# Minibinder design review: a DUF3599 family protein

The target is a DUF3599 family protein from an unclassified Exiguobacterium, possibly a single domain of it.

Target sequence: MAFEEMLSDRCTIKRQIPLEPSYDDYGNPVTETTLGTIATNVPCYMVRKTHDLIQSTSYQTLRENWKVTFPIDADVQVNDILIIDDMELVAGTPRNVKDHHLSVFATQDIAL

Starting binder: DDEDVKEILKAIDEFQKEFGVSEEDVRNMFRILRDFLKKLRKPGSANGRTAKRFMDALLNYLQDQFSDVDDDVVEDLMFEMFGYLAALEERRRD

Predicted starting complex, target first:
């Protein structure tokens, strides 16, 4: 019945968050970050979209493109790490779909 | 009733404009989704894998039935229609 019951995947959201600030001997800020867990078991729905082959003189990368649908109130930001079914995806900018849900394109780069 | 019908017809017009989809496709998708929701049991503790399989099958079916519509548009429309249908059930009209 409820919209969130149709979201059959579960996501763990991780984000680089700053640790307490510190300063070096010259008074310059030294900011360290850590990969923190923002939320767990967030309902979502993931589908595979397309892939792109990215070539350079030294290597090839297969970019898998995914679309992940979240409830409108999910705390997803660009560059978050989305962990779904043991895959780690890098979130693009979430798109608000008519105030009903978020649509997030996310990528996984695989070295060939 | 008559007010529910008017609400649904208005929503069909809005979905056509928002997603660039024909009235026939919107009406057919609404019918399919309402039929699916009527058949769907809500045990409150459903297995996530079973729900994923059902949603994957539904989305694939819709994408096949509406092959003239972009697959991303079908998916967005499906979830927005689900939200609309859930909200409609919670509203009362005198």
């Amino acid at each position: 019945m409820a919209f969130e019951e149709m979201l059959s995947d579960r996501c763990t959201i991780k984000r680089q968050i700053p640790l307490e600030p510190s300063y070096d001997d010259y008074g310059n800020p030294v900011t360290e970050t850590t990969l923190g867990t923002i939320a767990t078991n967030v309902p979502c729905y993931m589908v595979r979209k397309t892939h792109d082959l990215i070539q350079s003189t030294s290597y090839q990368t297969l970019r898998e493109n995914w679309k992940v649908t979240f409830p409108i109130d999910a705390d997803v930001q660009v560059n978050d790490i989305l962990i779904i079914d043991d895959m780690e995806l890098v979130a693009g900018t979430p798109r608000n779909v008519k105030d009903h849900h978020l649509s997030v394109f996310a990528t996984q780069d695989i070295a060939l | 009733d008559d007010e529910d019908v008017k609400e649904i017809l208005k929503a069909i017009d809005e979905f056509q404009k928002e997603f660039g989809v024909s009235e026939e496709d919107v009406r057919n998708m609404f019918r399919i989704l309402r039929d699916f929701l009527k058949k769907l049991r809500k045990p409150g503790s459903a297995n996530g894998r079973t729900a994923k399989r059902f949603m994957d099958a539904l989305l694939n079916y819709l994408q096949d039935q509406f092959s003239d519509v972009d697959d991303d548009v079908v998916e967005d429309l499906m979830f927005e229609m689900f939200g609309y249908l859930a909200a409609l059930e919670e509203r009362r009209r005198d």

Every structure and binding effect described here is computed, and none has been measured.

## Helices 3 and 4 around target Tyr45 and His100

The first variant, F79Q, ranks worse than the starting design. Phe79, on binder helix 4, rests against the target's Phe3, Leu7, Tyr45 and Thr69, and with glutamine there the binder cannot be placed reliably. A polar amide is probably a poor partner for this mostly nonpolar patch.

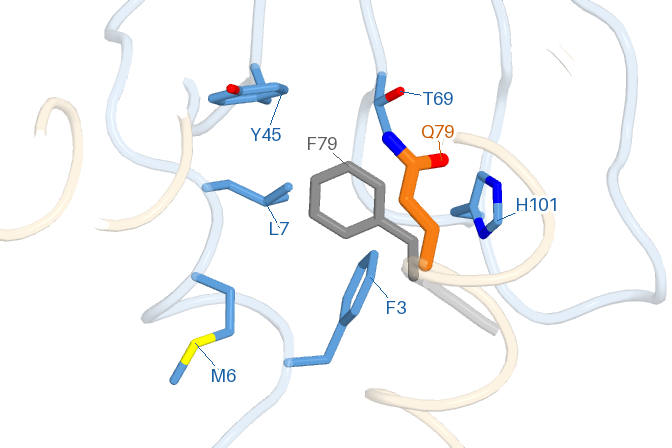
F79Q, overlaid on the earlier design's pose near target Phe3, Leu7, Tyr45 and Thr69, with the old side chain gray, the new one orange and target residues blue. Only one of the repeated predictions is pictured each time, with dashes for its possible hydrogen bonds; the text goes by what most predictions agree on, which may be fewer bonds.

F79M + E80D also ranks worse, again with an uncertain binding mode. Methionine keeps binder position 79 hydrophobic but trades a rigid ring for a flexible chain. Aspartate shortens the neighboring Glu80, which lies against target Lys98 and His100, while keeping its charge. Either mutation could be responsible.

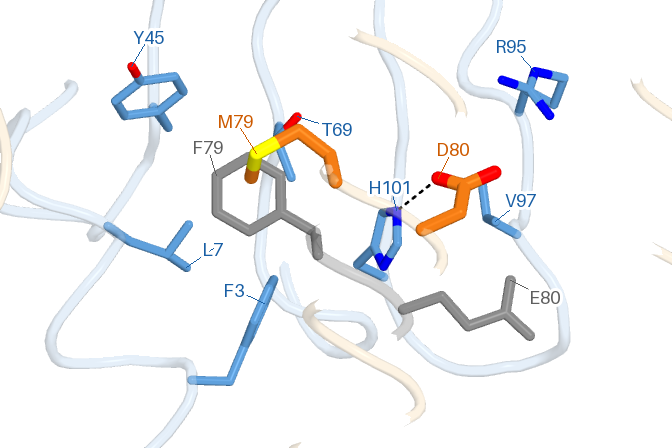
F79M + E80D among target Phe3, Leu7, Tyr45, Thr69, Arg95 and Val97.

With K52I, on helix 3, the design ranks worse and has no dependable pose. The binder's Lys52 lies along target Ser8, Asp9 and Tyr45, forms a salt bridge with Asp9 and hydrogen-bonds to the Met46 backbone. An isoleucine side chain can make neither polar interaction, which likely explains the loss.

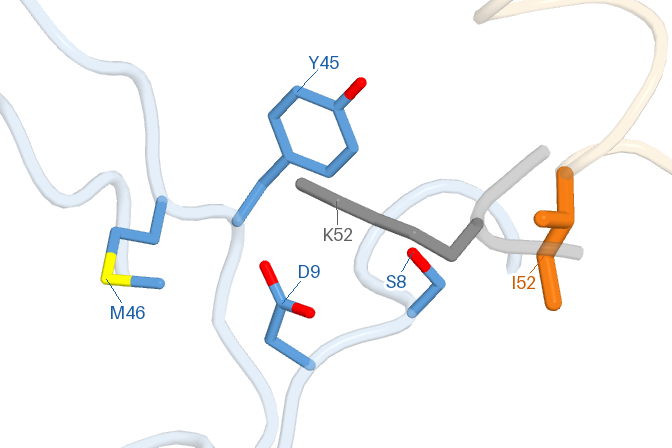
K52I beside target Ser8, Asp9, Tyr45 and Met46.

E80M ranks far better and becomes the incumbent, the design that subsequent variants build on and are compared with. Methionine keeps the glutamate's contacts with target Lys98 and His100 and adds Val97, while binder Asp72 now meets target Phe105. Despite the nearby lysine, the site appears to prefer a nonpolar chain, which can cover valine and a histidine ring without burying a charge.

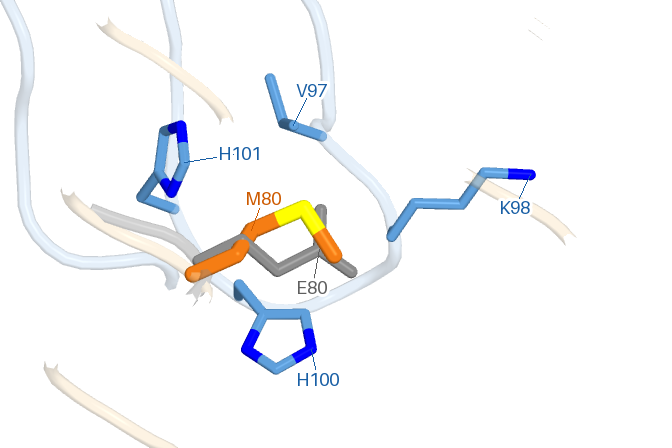
E80M with target Val97, Lys98, His100 and His101.

F15M + G48H + D56Y ranks far worse than this incumbent. On binder helix 1, Phe15 covers target Val97 and Lys98, contacts that methionine does not hold. On helix 3, Tyr56 keeps the backbone hydrogen bond to target Tyr45 but loses the other one that Asp56 makes to it. Position 48 has no lasting target contact in either form. Binder Lys52 also slips off target Ser8, Tyr45 and Met46, so the damage is spread out and cannot be assigned to one mutation.

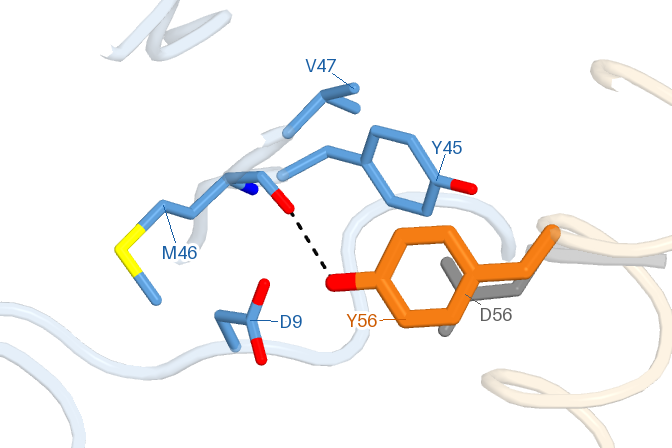
D56Y near target Asp9, Tyr45, Met46 and Val47.

## The flanks of helices 3 and 4

Y84V ranks about the same, so the incumbent stays. Neither side chain at this helix 4 position engages the target consistently, which may be why a much smaller one is tolerated. Contacts shift around binder Asp72, Glu75 and Asp76 with no net effect.

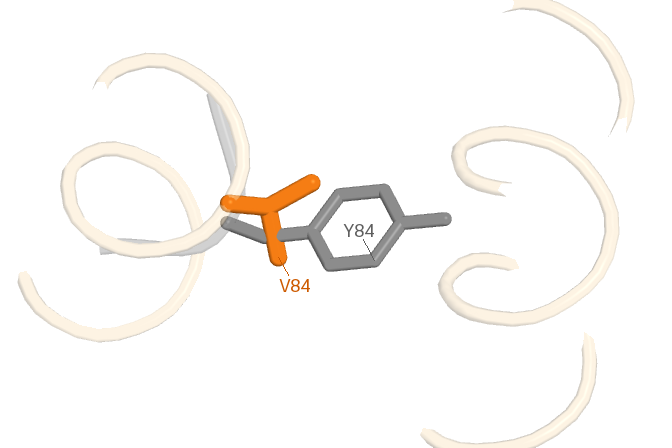
Y84V, with no target residue close enough to draw.

For D56E + E75M + F79P, the ranking is far worse, and no trustworthy complex emerges. The binder's Glu75 forms salt bridges with target Lys49 and Lys67, which methionine cannot do. Proline removes the Phe79 ring and tends to disrupt a helix, while glutamate lengthens the side chain facing target Tyr45. Each is a plausible cause.

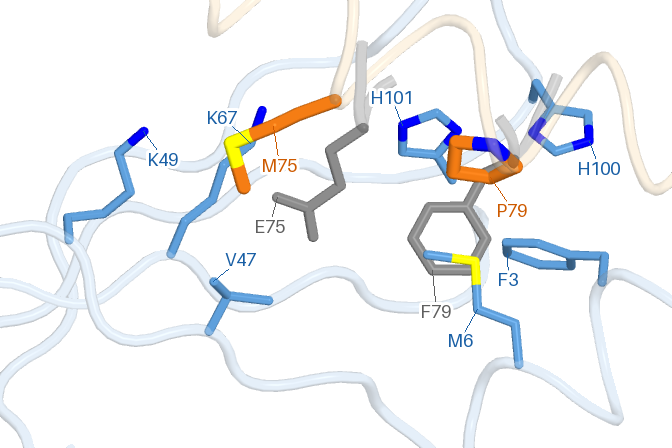
F79P and E75M with target Phe3, Met6, Val47, Lys49 and Lys67.

M55Y + A86M leaves the ranking essentially unchanged and is not kept. Binder Tyr55 reproduces the methionine's contacts with target Met6 and Tyr45, and Met86 settles against target Ala2, which alanine only grazes. Among other shifts, binder Met78 gains target Met6 while Leu59 loses target Tyr45. The extra bulk seems to be accommodated without being rewarded.

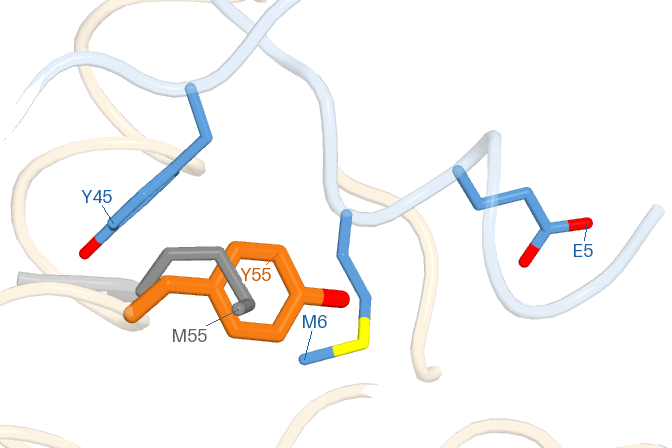
M55Y next to target Glu5, Met6 and Tyr45.

Q63E + E90K likewise ranks level with the incumbent, which is retained. Neither original residue has a persistent target contact. Binder Glu63 only brushes target Lys49, Lys90 stays clear, and Glu75 adds a hydrogen bond to target Thr69. These charges are probably too peripheral to matter much.

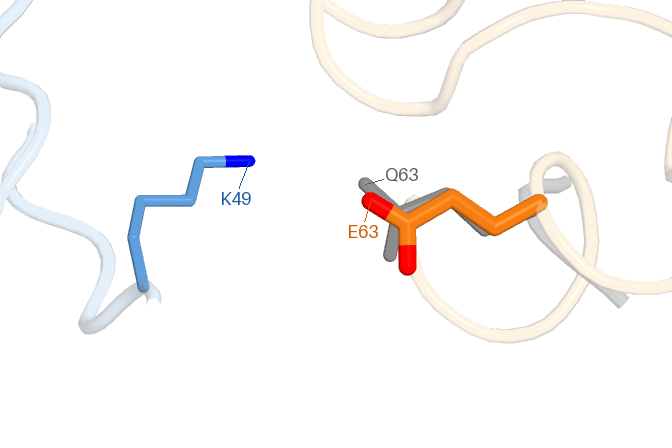
Q63E near target Lys49.

## The faces toward target Lys67 and Tyr45

L40I + D76Y + A86L ranks far worse. In the incumbent, binder Asp76 forms salt bridges with target Lys67 and Arg95, hydrogen-bonds to His101 and touches Val97. Tyrosine gives these up and simply leans on Lys67 and Ser103. The other mutations look mild: Ile40, on binder helix 2, keeps target Met6 and adds Met1, and Leu86 skims the target's N-terminus. Losing the acid is the likeliest cause, though it is not tested alone.

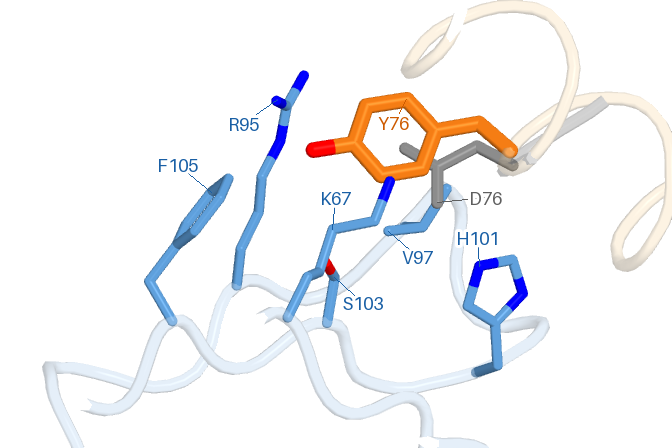
D76Y among target Lys67, Arg95, Val97, His101, Ser103 and Phe105.

With D72R + E75W, the design ranks far worse and its placement becomes unreliable. Binder Asp72 pairs with target Lys49, hydrogen-bonds through backbone to Lys67 and touches Phe105, while Glu75 pairs with both lysines. The variant swaps these acids for a positive charge and a bulky ring, so repulsion and crowding could both contribute.

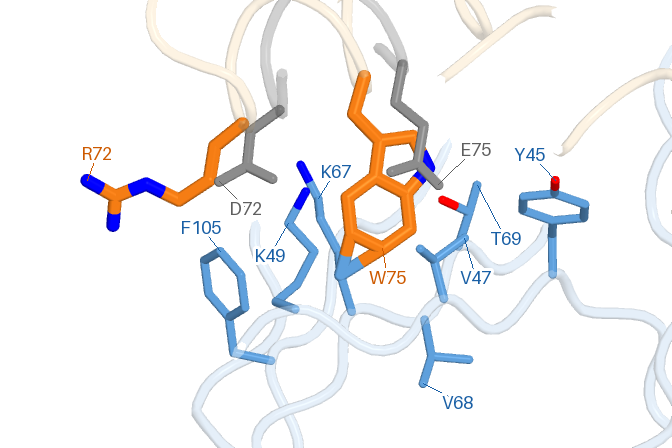
D72R + E75W facing target Val47, Lys49, Lys67 and Phe105.

D56E + L59K, on helix 3, ranks far worse as well. Binder Glu56 loses the aspartate's hydrogen bonds to target Tyr45 and hardly reaches it. Lys59 still lies against Tyr45, as leucine does, and adds Val47, but binder Lys52 lets go of target Tyr45 and the Met46 backbone. This suggests a network that depends on precise geometry, although either mutation may be what disturbs it.

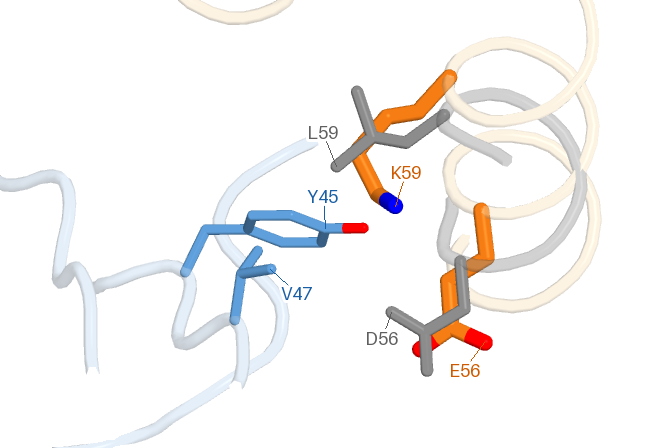
D56E + L59K beside target Tyr45 and Val47.

## Helix 3 and the target's N-terminal segment

A51I ranks better and takes over as the incumbent. The binder's Ala51 scarcely reaches target Ser8, whereas isoleucine sits firmly against it, taking over that contact from Lys52. The larger side chain plausibly fills a gap at the rim. The gain comes even though binder Glu75 loses its salt bridge with target Lys49.

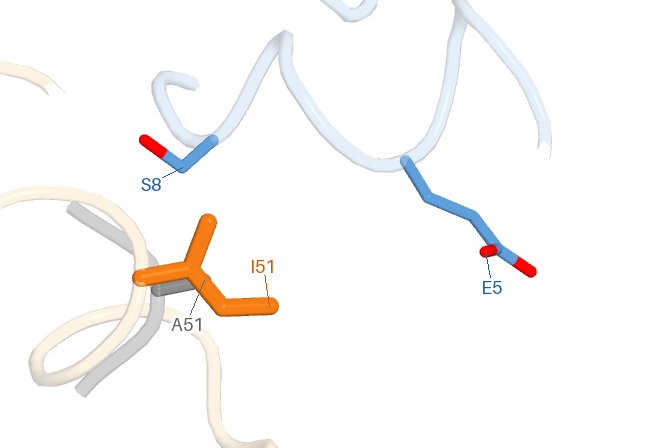
A51I next to target Glu5 and Ser8.

F54M + D64K ranks better still and is carried forward. Neither helix 3 position holds a target contact before or after. Elsewhere, binder Phe15 gains target Lys98 and Leu40 loses target Met1. The contacts do not explain the improvement.

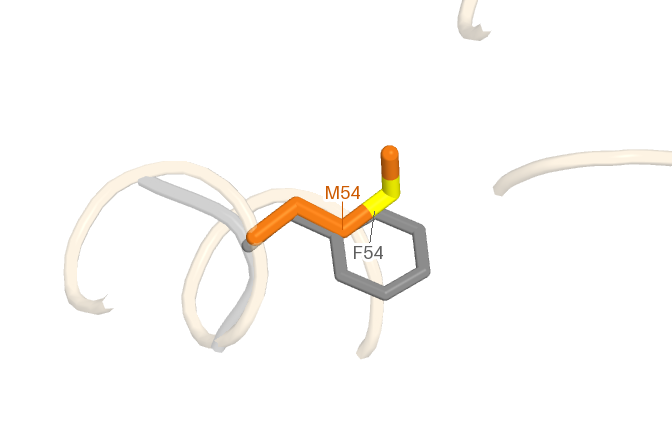
F54M, with no target residue near enough to show.

K52Y + M55F ranks far worse than the updated incumbent. Binder Tyr52 touches only target Ser8, giving up the Asp9 salt bridge, the Met46 hydrogen bond and the contact with Tyr45. Phe55 keeps target Met6 but exchanges Tyr45 for Met1, and binder Ile51 loses Ser8. Since a ring at position 55 is tolerated in M55Y + A86M and K52I is harmful alone, the missing lysine is the stronger suspect.

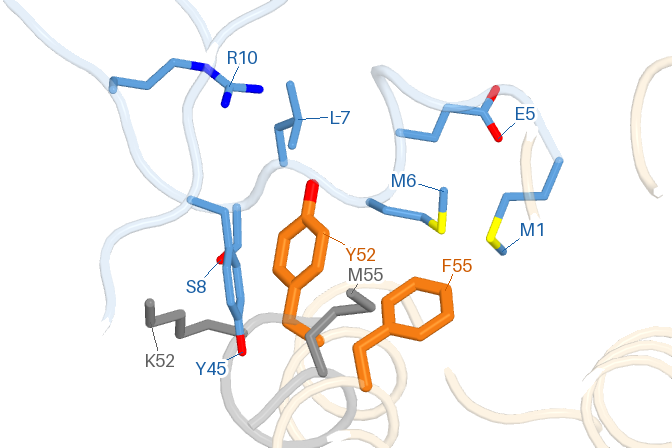
K52Y + M55F with target Met1, Met6, Ser8 and Tyr45.

## Helix 4 between target Phe3 and His100

D35K + F79I + G83A ranks better, making it the new incumbent. Binder Ile79 keeps target Phe3 and Thr69, releases Leu7 and Tyr45, and picks up His101. Ala83 fits against target Phe3 and His100, which glycine only approaches, and alanine also favors a helix. Position 35, on helix 2, stays out of the interface.

Binder helix 1 gains contacts too, with Ile8 on target His100, Glu14 on Lys98 and Phe15 on Val97, while a few others lapse, including binder Met80 on Lys98. A smaller residue at 79 and a larger one at 83 may seat the binder more snugly, but their contributions are not separated.

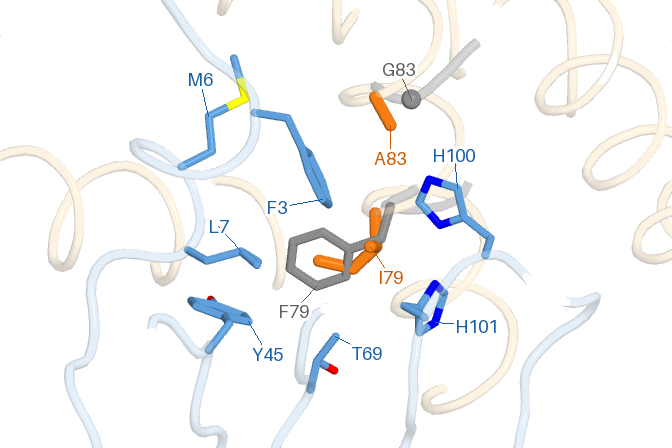
F79I + G83A among target Phe3, Leu7, Tyr45, Thr69, His100 and His101.

M80R ranks far worse. Arginine keeps target His100 but loses Val97, and the newly gained helix 1 contacts disappear, although binder Glu18 and Phe19 now reach target Lys98. With both glutamate and arginine ranking well below methionine, binder position 80 seems to call for an uncharged, hydrophobic side chain.

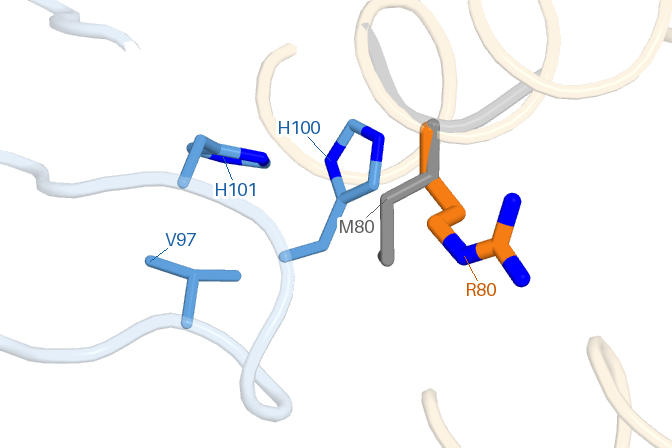
M80R beside target Val97, His100 and His101.

## The final design and what the target favors

The best design carries D35K + A51I + F54M + D64K + F79I + E80M + G83A. It ranks far better than the start, and its interface is predicted with confidence.

Final binder: DDEDVKEILKAIDEFQKEFGVSEEDVRNMFRILRKFLKKLRKPGSANGRTIKRMMDALLNYLQKQFSDVDDDVVEDLMIMMFAYLAALEERRRD

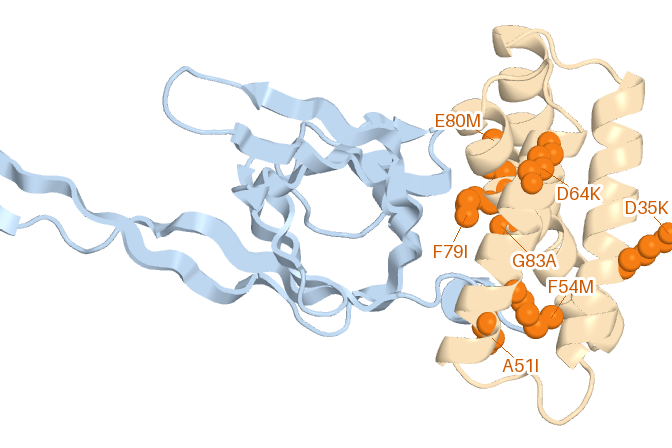
The final complex, with the target pale blue, the binder pale orange and side chains that differ from the start as orange spheres.

The predictions favor hydrophobic side chains on binder helix 4 facing target Phe3, Val97 and His100. Methionine at 80 has the clearest support. Position 79 works as phenylalanine, or as isoleucine alongside Ala83. Phe15 on helix 1 adds cover over target Val97 and Lys98.

Earlier on helix 4, they favor acids at 72, 75 and 76, opposite target Lys49 and Lys67. The evidence comes from combined mutations, and the bridge from Glu75 to Lys49 comes and goes without an evident penalty.

On helix 3, they favor Lys52 for target Asp9 and the Met46 backbone, Asp56 for hydrogen bonding to Tyr45, and Ile51 against Ser8. Met55 and Leu59 supply nonpolar packing around target Tyr45.

The changes to avoid, by these predictions, are a charge at binder position 80, glutamine or proline at 79, replacing Lys52, enlarging Asp56, and putting bulky or positive residues in place of the helix 4 acids.